# Reshaping a minibinder against a bacterial DUF4180 protein

An asparagine on one of the target's helices marks our site, and side chains from the binder's first two helices gather around it. The target is a bacterial DUF4180 domain-containing protein, and the binder is a helical minibinder of 74 residues. Every structure and binding outcome here is computed, not measured.

Target: MDRFDEIAGETVLFAAADGSPIAGPTDVADLIGEAFSREARTIVLPVARLDPRFLVLSSRIAGEVIQKFTNYGFRVVILGDVSTAAAGSEPLQAFIRESNRGEGLWFLDDEAGLRARLER

Starting binder: MSRREEVKEALRRLVEKGRYDLAFFNLAFYFPGSDDPEEFRDFAYEVLGEEKRELIEELYERYKRFVEAIKAEQ

Structure prediction before any mutation:
Amino acid sequence: MDRFDEIAGETVLFAAADGSPIAGPTDVADLIGEAFSREARTIVLPVARLDPRFLVLSSRIAGEVIQKFTNYGFRVVILGDVSTAAAGSEPLQAFIRESNRGEGLWFLDDEAGLRARLER
Amino acid sequence: MSRREEVKEALRRLVEKGRYDLAFFNLAFYFPGSDDPEEFRDFAYEVLGEEKRELIEELYERYKRFVEAIKAEQ
């Protein structure tokens, strides 16, 4: 079940961990509509919801999905353990590091970390 | 509406609202791994105009570093 929470004065949509894999921008239309209906500013995608190739940067899946969310003004959070994928890919390590320096795309381990980051 | 026009409208809205980090990702993922990074800058000037020069050049410097970082050491 998708879930909404109020954190640091904003609405956050947590996509369900079970469901069809997110493998492209067409797979997130329902999430976008749901986020608009509740005026969420942040959409959280658990790692379990991602197509296995999402974190393979050459697939372009991550870029296209995240670009779709940014068209609608949403911050994107990838939530969960990506350490195995990152250990095998220096480009992915760099991507995570550079993204986490900003405000629009975060890779975070768990909800407690997300809550702390939003409260800064 | 074409993908290009959708991105233009999004970029204008994001900048109007001061959402500069989202504006960066919106553009960067529209031009992923381009062999000509000036496409990013030219597109930003086309959409936002010269009055946004300071912002555009900051986004462009970030883009060049971002693309270089994710290409690094393949």
């Amino acid at each position: 079940m998708d879930r909404f929470d109020e954190i640091a004065g904003e609405t956050v949509l947590f996509a369900a961990a079970d469901g069809s894999p997110i493998a492209g921008p067409t797979d997130v239309a329902d999430l976008i509509g749901e986020a608009f209906s509740r005026e969420a500013r942040t959409i959280v995608l658990p790692v379990a919801r991602l197509d296995p190739r999402f974190l393979v940067l050459s697939s372009r899946i991550a870029g296209e999905v995240i670009q779709k969310f940014t068209n609608y003004g949403f911050r994107v959070v990838i939530l969960g353990d990506v350490s195995t994928a990152a250990a095998g890919s220096e480009p992915l390590q760099a991507f995570i590091r550079e993204s986490n320096r900003g405000e629009g795309l975060w890779f975070l381990d768990d909800e407690a970390g997300l809550r702390a980051r939003l409260e800064r | 509406m074409s993908r290009r026009e959708e991105v233009k409208e999004a970029l204008r809205r994001l900048v109007e609202k001061g959402r500069y980090d989202l504006a960066f990702f919106n553009l960067a993922f529209y031009f992923p791994g381009s062999d000509d990074p000036e496409e990013f800058r030219d597109f930003a000037y086309e959409v936002l105009g010269e009055e946004k020069r300071e912002l555009i050049e900051e986004l462009y410097e970030r883009y060049k570093r971002f693309v270089e970082a994710i290409k690094a050491e393949q």

That asparagine is target N71. Binder helix 2 runs past it toward target F95, where helix 4 also rests. We compare each mutant with the parent, the best design so far, and carry mutations forward only when the prediction improves.

1. We begin with F29M, in helix 2, where the phenylalanine lies against target G63, I66, Q67 and F95. The mutant's predicted binding parallels the parent's. Methionine reaches the same residues, so a flexible nonpolar chain can apparently stand in for the ring. We keep the starting design.

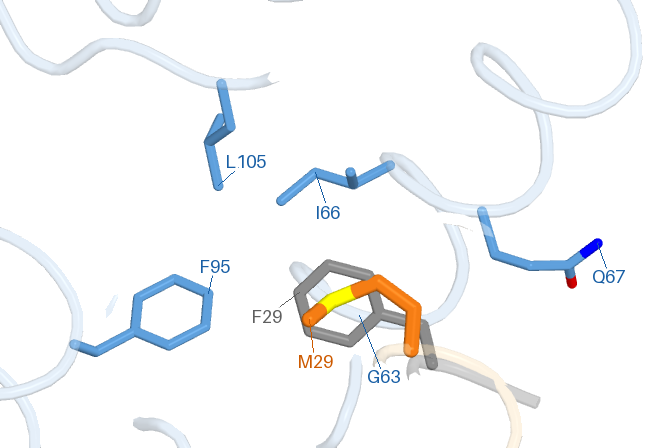
F29M beside target G63, I66, Q67 and F95, with the old side chain gray, the new one orange and the target blue. Here and below, any dashes link polar atoms that lie close in one sampled model; the text follows the consensus of the predictions, so the two can differ.

2. A10H/R13T changes helix 1, where the alanine rests on target N71 and the arginine hydrogen-bonds to that residue's backbone. Predicted engagement fades sharply, and the binder can no longer be placed reliably. Histidine may crowd the site, or threonine may fall short of the backbone; we cannot separate the two.

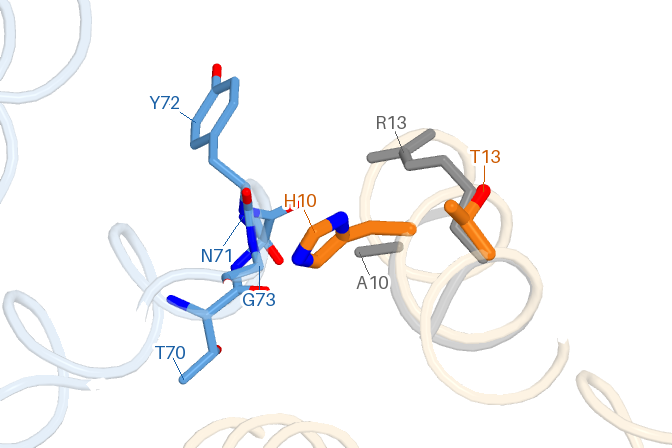
A10H/R13T laid onto the parent's pose, near target T70, N71, Y72 and G73.

3. In R3L/F25N, the helix 1 arginine only grazes target Q67, while the helix 2 phenylalanine covers target S99, G104 and L105. If we introduce both mutations, binding is expected to weaken. Leucine finds no steady partner, and asparagine sits against target T70 instead. Lost nonpolar coverage is a plausible cause, though either mutation could contribute.

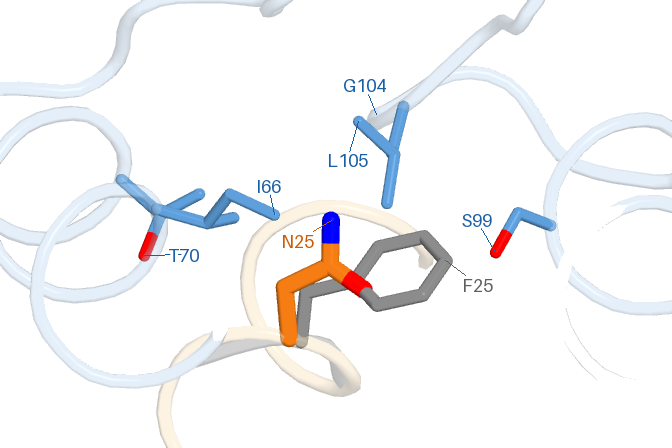
F25N with target T70, S99, G104 and L105.

4. R19N/F25V replaces that same ring, along with a loop arginine that hydrogen-bonds to the backbone of target G73, near the positively charged target R41. This mutant is a worse predicted binder than the parent. Valine touches target T70 and G104, but asparagine makes no lasting contact, and binder D21 loses its backbone bonds to target E103 and G104. Those losses may outweigh any relief from charge repulsion.

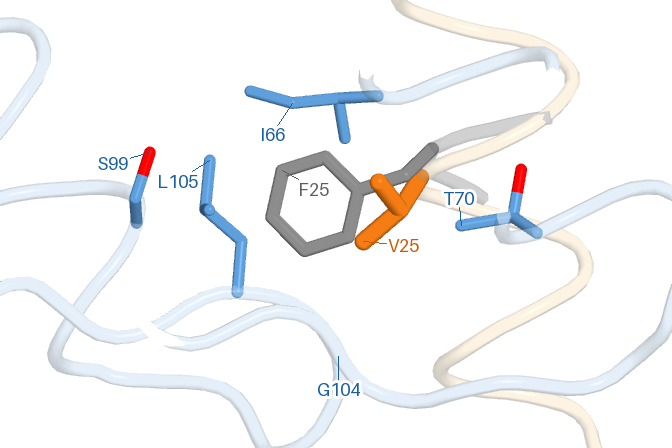
F25V among target T70, S99, G104 and L105.

5. V7S puts a hydroxyl in helix 1, where valine just brushes target Q67 and N71. Relative to the parent, it is predicted to bind worse. Serine hydrogen-bonds to target Q67, while binder N26 loses its bond to target T70. The new bond perhaps fails to repay that loss and the cost of shedding water.

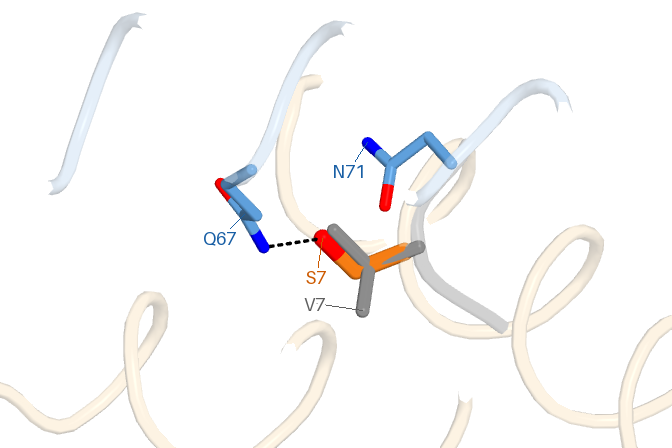
V7S beside target Q67 and N71.

6. A10M alters only the alanine that rests on target N71. In modelled binding, the mutant underperforms the parent by a wide margin, and no trustworthy pose emerges. Both larger residues tried here accompany a collapse, which suggests there is little room to spare.

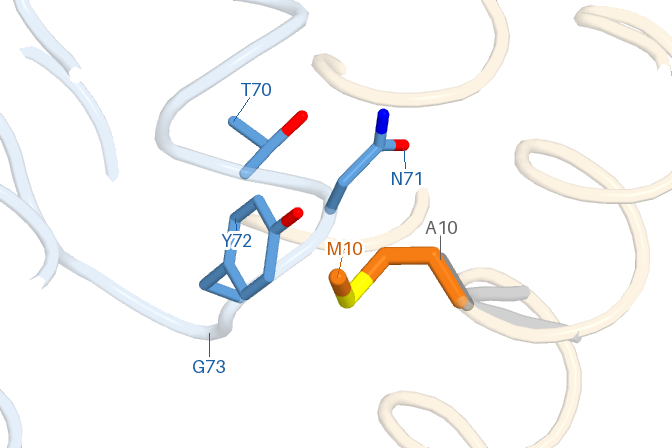
A10M overlaid on the parent's pose, with target T70, N71, Y72 and G73.

7. F25V/P32F removes the ring lying over target S99, G104 and L105, and replaces a loop proline that skims target R60. Predicted engagement intensifies. Valine meets target T70 and G104, and binder N26 gains a bond to the backbone of target Q67, yet the new phenylalanine has no steady contact. The binder may settle differently, but we cannot credit either mutation alone. This pair gives us a new parent.

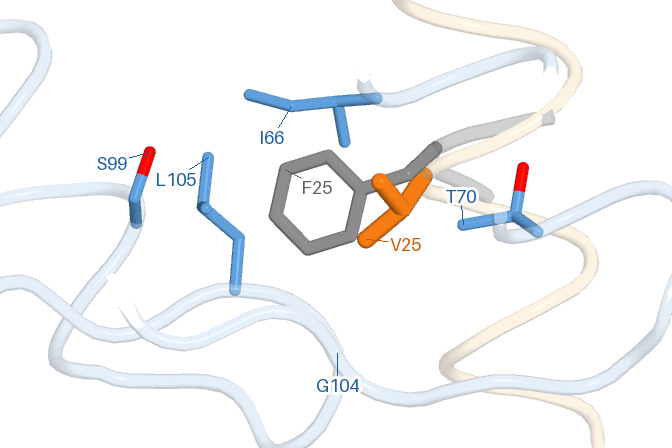
F25V against target I66, T70, S99, G104 and L105.

8. L14V shortens a helix 1 leucine that hardly reaches target T70 and G73. With this mutation, binding is expected to weaken greatly. Valine holds no target contact, and binder N26 loses its bonds to target T70 and the Q67 backbone. Leucine may brace the interface from behind, a job for which valine, shorter and less comfortable in helices, seems poorly suited.

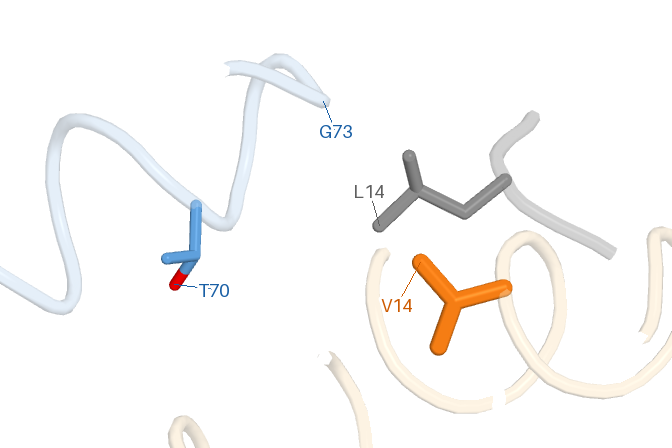
L14V near target T70 and G73.

9. R3E reverses the charge of an arginine that, in this parent, hydrogen-bonds to target Q67. The mutant is a worse binder in the prediction. Glutamate only grazes Q67, so the missing bond probably matters, and the nearby target E64 may repel an acid.

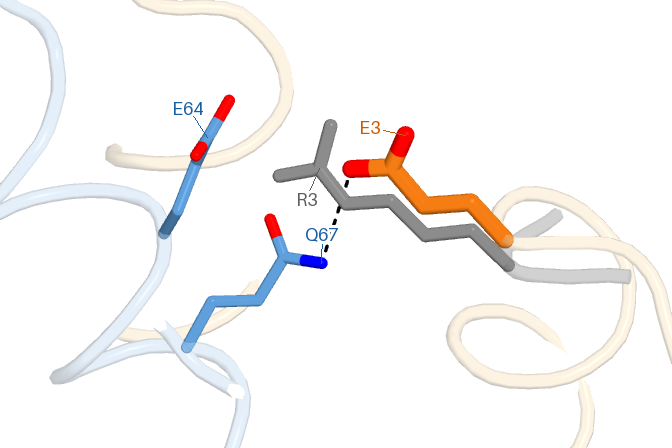
R3E with target E64 and Q67.

10. L22F enlarges a helix 2 leucine nestled against target loop residues G73, F74 and G104. Relative to the parent, it is expected to bind worse. The ring adds target R75 and E103, but binder N26 loses its bond to the target Q67 backbone, and binder Q74 leaves target P91. Extra bulk may be levering other contacts apart.

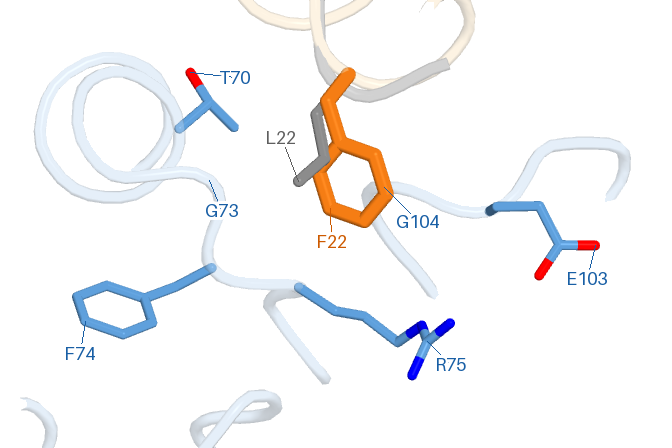
L22F among target G73, F74, R75, E103 and G104.

11. N26T changes the helix 2 asparagine that hydrogen-bonds to target T70, N71 and the Q67 backbone. The mutant outperforms the parent in predicted binding. Threonine still bonds to T70 and N71, and trades the Q67 backbone for that of N71, while binder L22 gains contact with target T70. A compact polar side chain seems to allow a closer fit. We carry N26T forward.

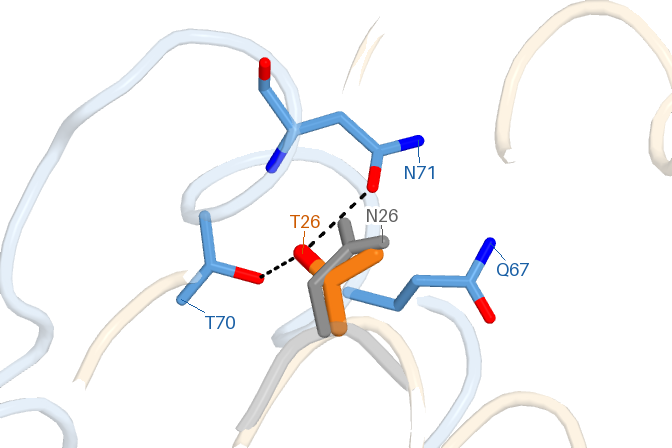
N26T beside target Q67, T70 and N71.

12. L22N puts an amide where leucine now touches target T70, G73, F74 and G104. Modelled engagement fades. Asparagine hydrogen-bonds to the backbones of target T70, G73 and F74, but gives up most of the packing, and binder T26 loses its bond to the target N71 backbone. This patch appears to prefer a nonpolar fit.

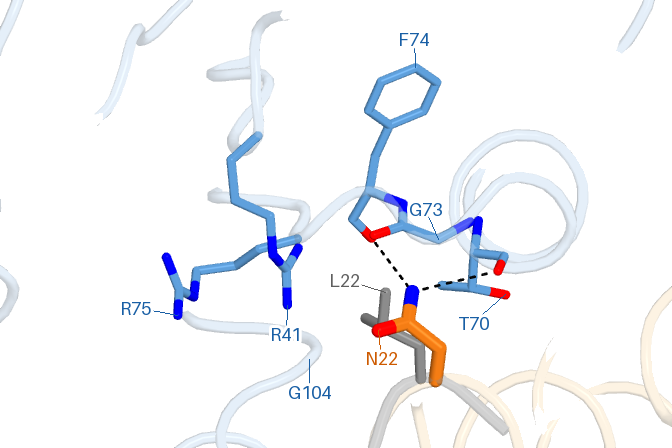
L22N with target T70, G73, F74 and G104.

13. R19E/T26L replaces the arginine bonded to the target G73 backbone and the threonine bonded to target T70 and N71. If both go in, binding is predicted to weaken drastically, and we get no dependable pose. Neither new side chain can donate the old hydrogen bonds, a likely problem, though their shares are unknown.

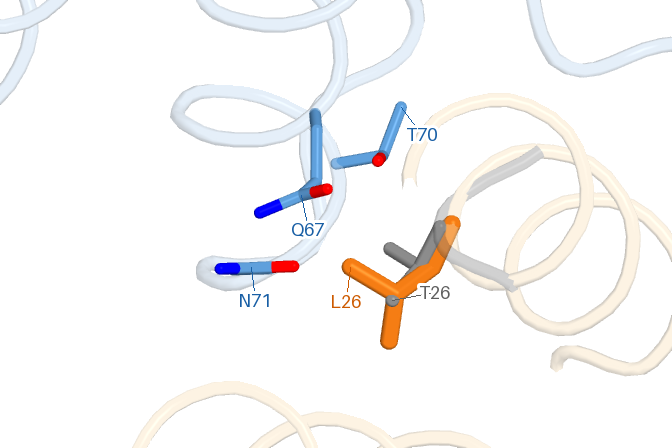
T26L placed on the parent's pose, beside target Q67, T70 and N71.

14. L22A/F66Y trims the leucine on target T70, G73, F74 and G104, and adds a hydroxyl to the helix 4 ring on target F95 and E98. The mutant is computed to be a poorer binder than the parent. Tyrosine keeps those neighbours and bonds to target S99, but alanine retains only target G73. Lost packing is the likelier cause, although neither mutation is tested alone.

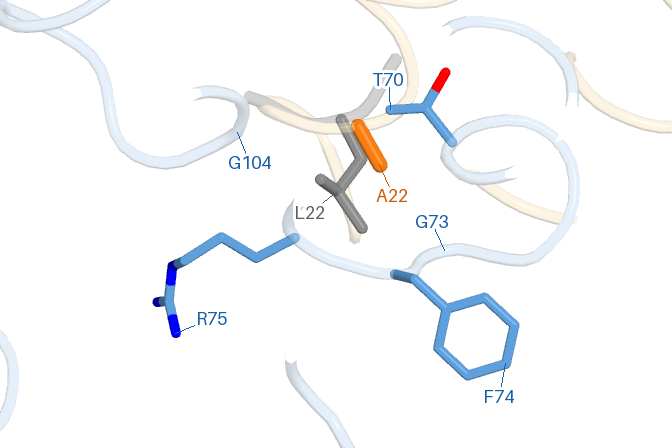
L22A near target T70, G73, F74 and G104.

15. Y30H swaps a helix 2 tyrosine in glancing contact with target R60 and Q67. It is predicted to bind about as well as the parent, which we keep. Histidine merely brushes Q67, suggesting a peripheral position.

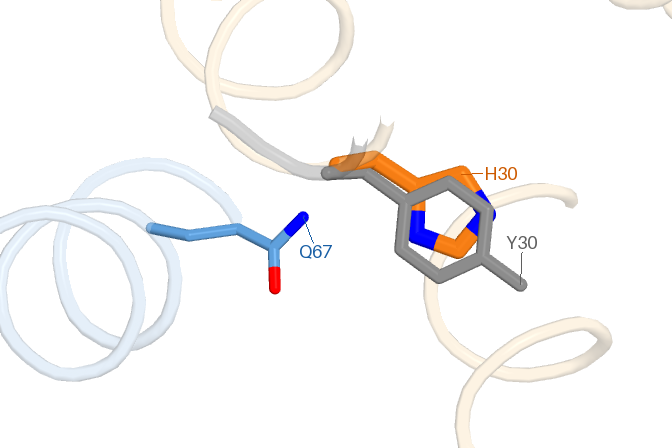
Y30H beside target Q67.

16. R3H revisits the arginine that bonds to target Q67 and sits near the like-charged target R60. Computed binding parallels the parent's, so arginine stays. Histidine preserves the Q67 bond, which may matter more here than a full positive charge.

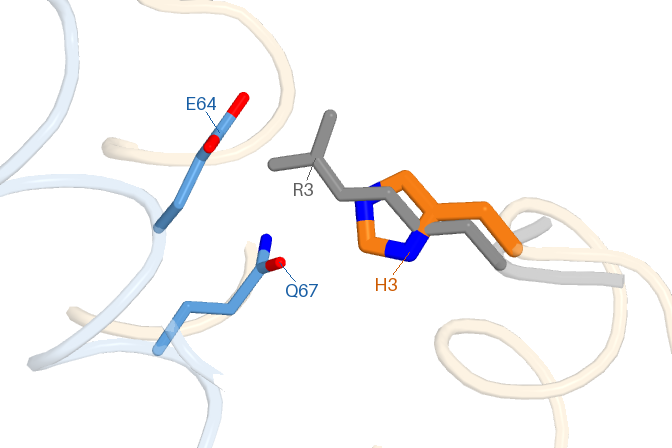
R3H near target E64 and Q67.

17. D21R/F29L alters helix 2, where the aspartate leans on target E103 and the phenylalanine on target G63, I66, F95 and L105. Expected engagement falls steeply, leaving no reliable complex to inspect. The charge reversal or leucine's branched shape could be responsible, but we have no contacts to decide.

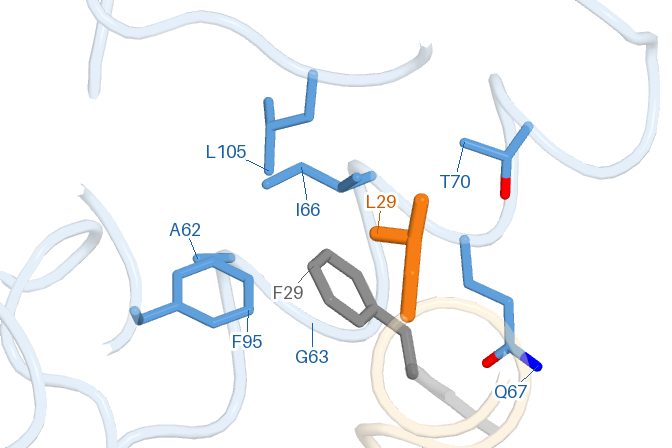
F29L with target G63, I66, F95 and L105.

18. F29M returns in the current parent, again replacing the ring on target G63, I66, F95 and L105. With it, binding is predicted to improve. Methionine touches target G63, I66, Q67 and F95, while binder V25 takes over target L105. The same mutation is neutral in the starting design, so its benefit apparently depends on the changes made since. We keep it.

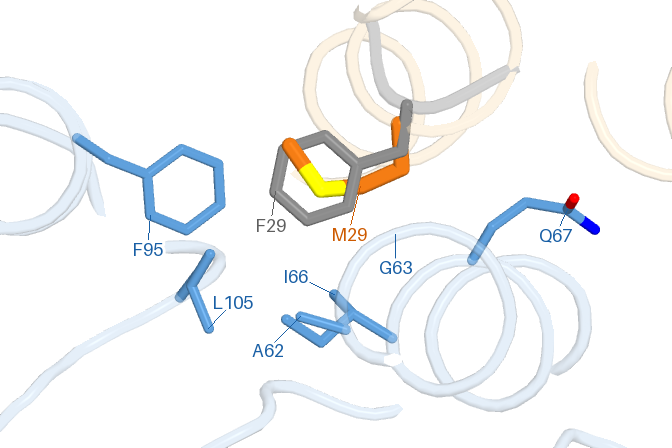
F29M among target G63, I66, Q67, F95 and L105.

Our best design therefore carries F25V/N26T/F29M/P32F. It is predicted to bind far better than the starting design, with a confidently modelled interface.

Final binder: MSRREEVKEALRRLVEKGRYDLAFVTLAMYFFGSDDPEEFRDFAYEVLGEEKRELIEELYERYKRFVEAIKAEQ

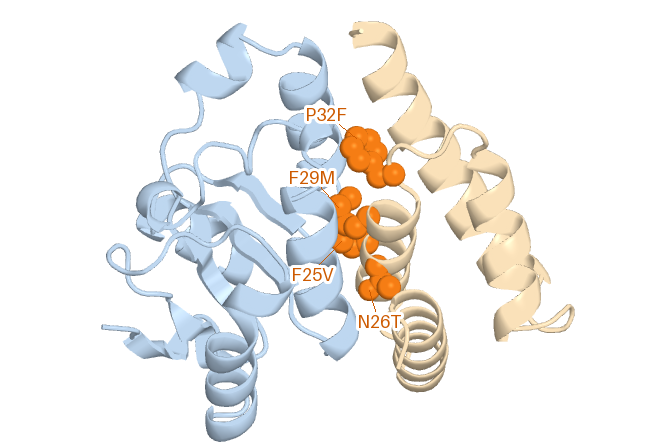
The final complex, with the target pale blue, the binder pale orange and the mutated side chains as orange spheres.

So what does this target want? Around target T70 and N71, the predictions favor small binder side chains: alanine at 10 and a hydrogen-bonding threonine at 26, with leucine at 14 apparently supporting them. On either side they favor nonpolar packing, with leucine at 22 on the target's loops and methionine at 29 against target I66 and F95. Valine at 25 and phenylalanine at 32 are favored as a pair, and in the final model that ring joins binder F66 and I70 around target F95.

The favored designs also keep hydrogen-bond donors: arginine or histidine at binder position 3 for target Q67, and arginines at 13 and 19 for the target's backbone. The predictions argue against bulk at 10, a shorter chain at 14, an acid at 3, serine at 7, and an aromatic or polar residue at 22, even when it adds contacts.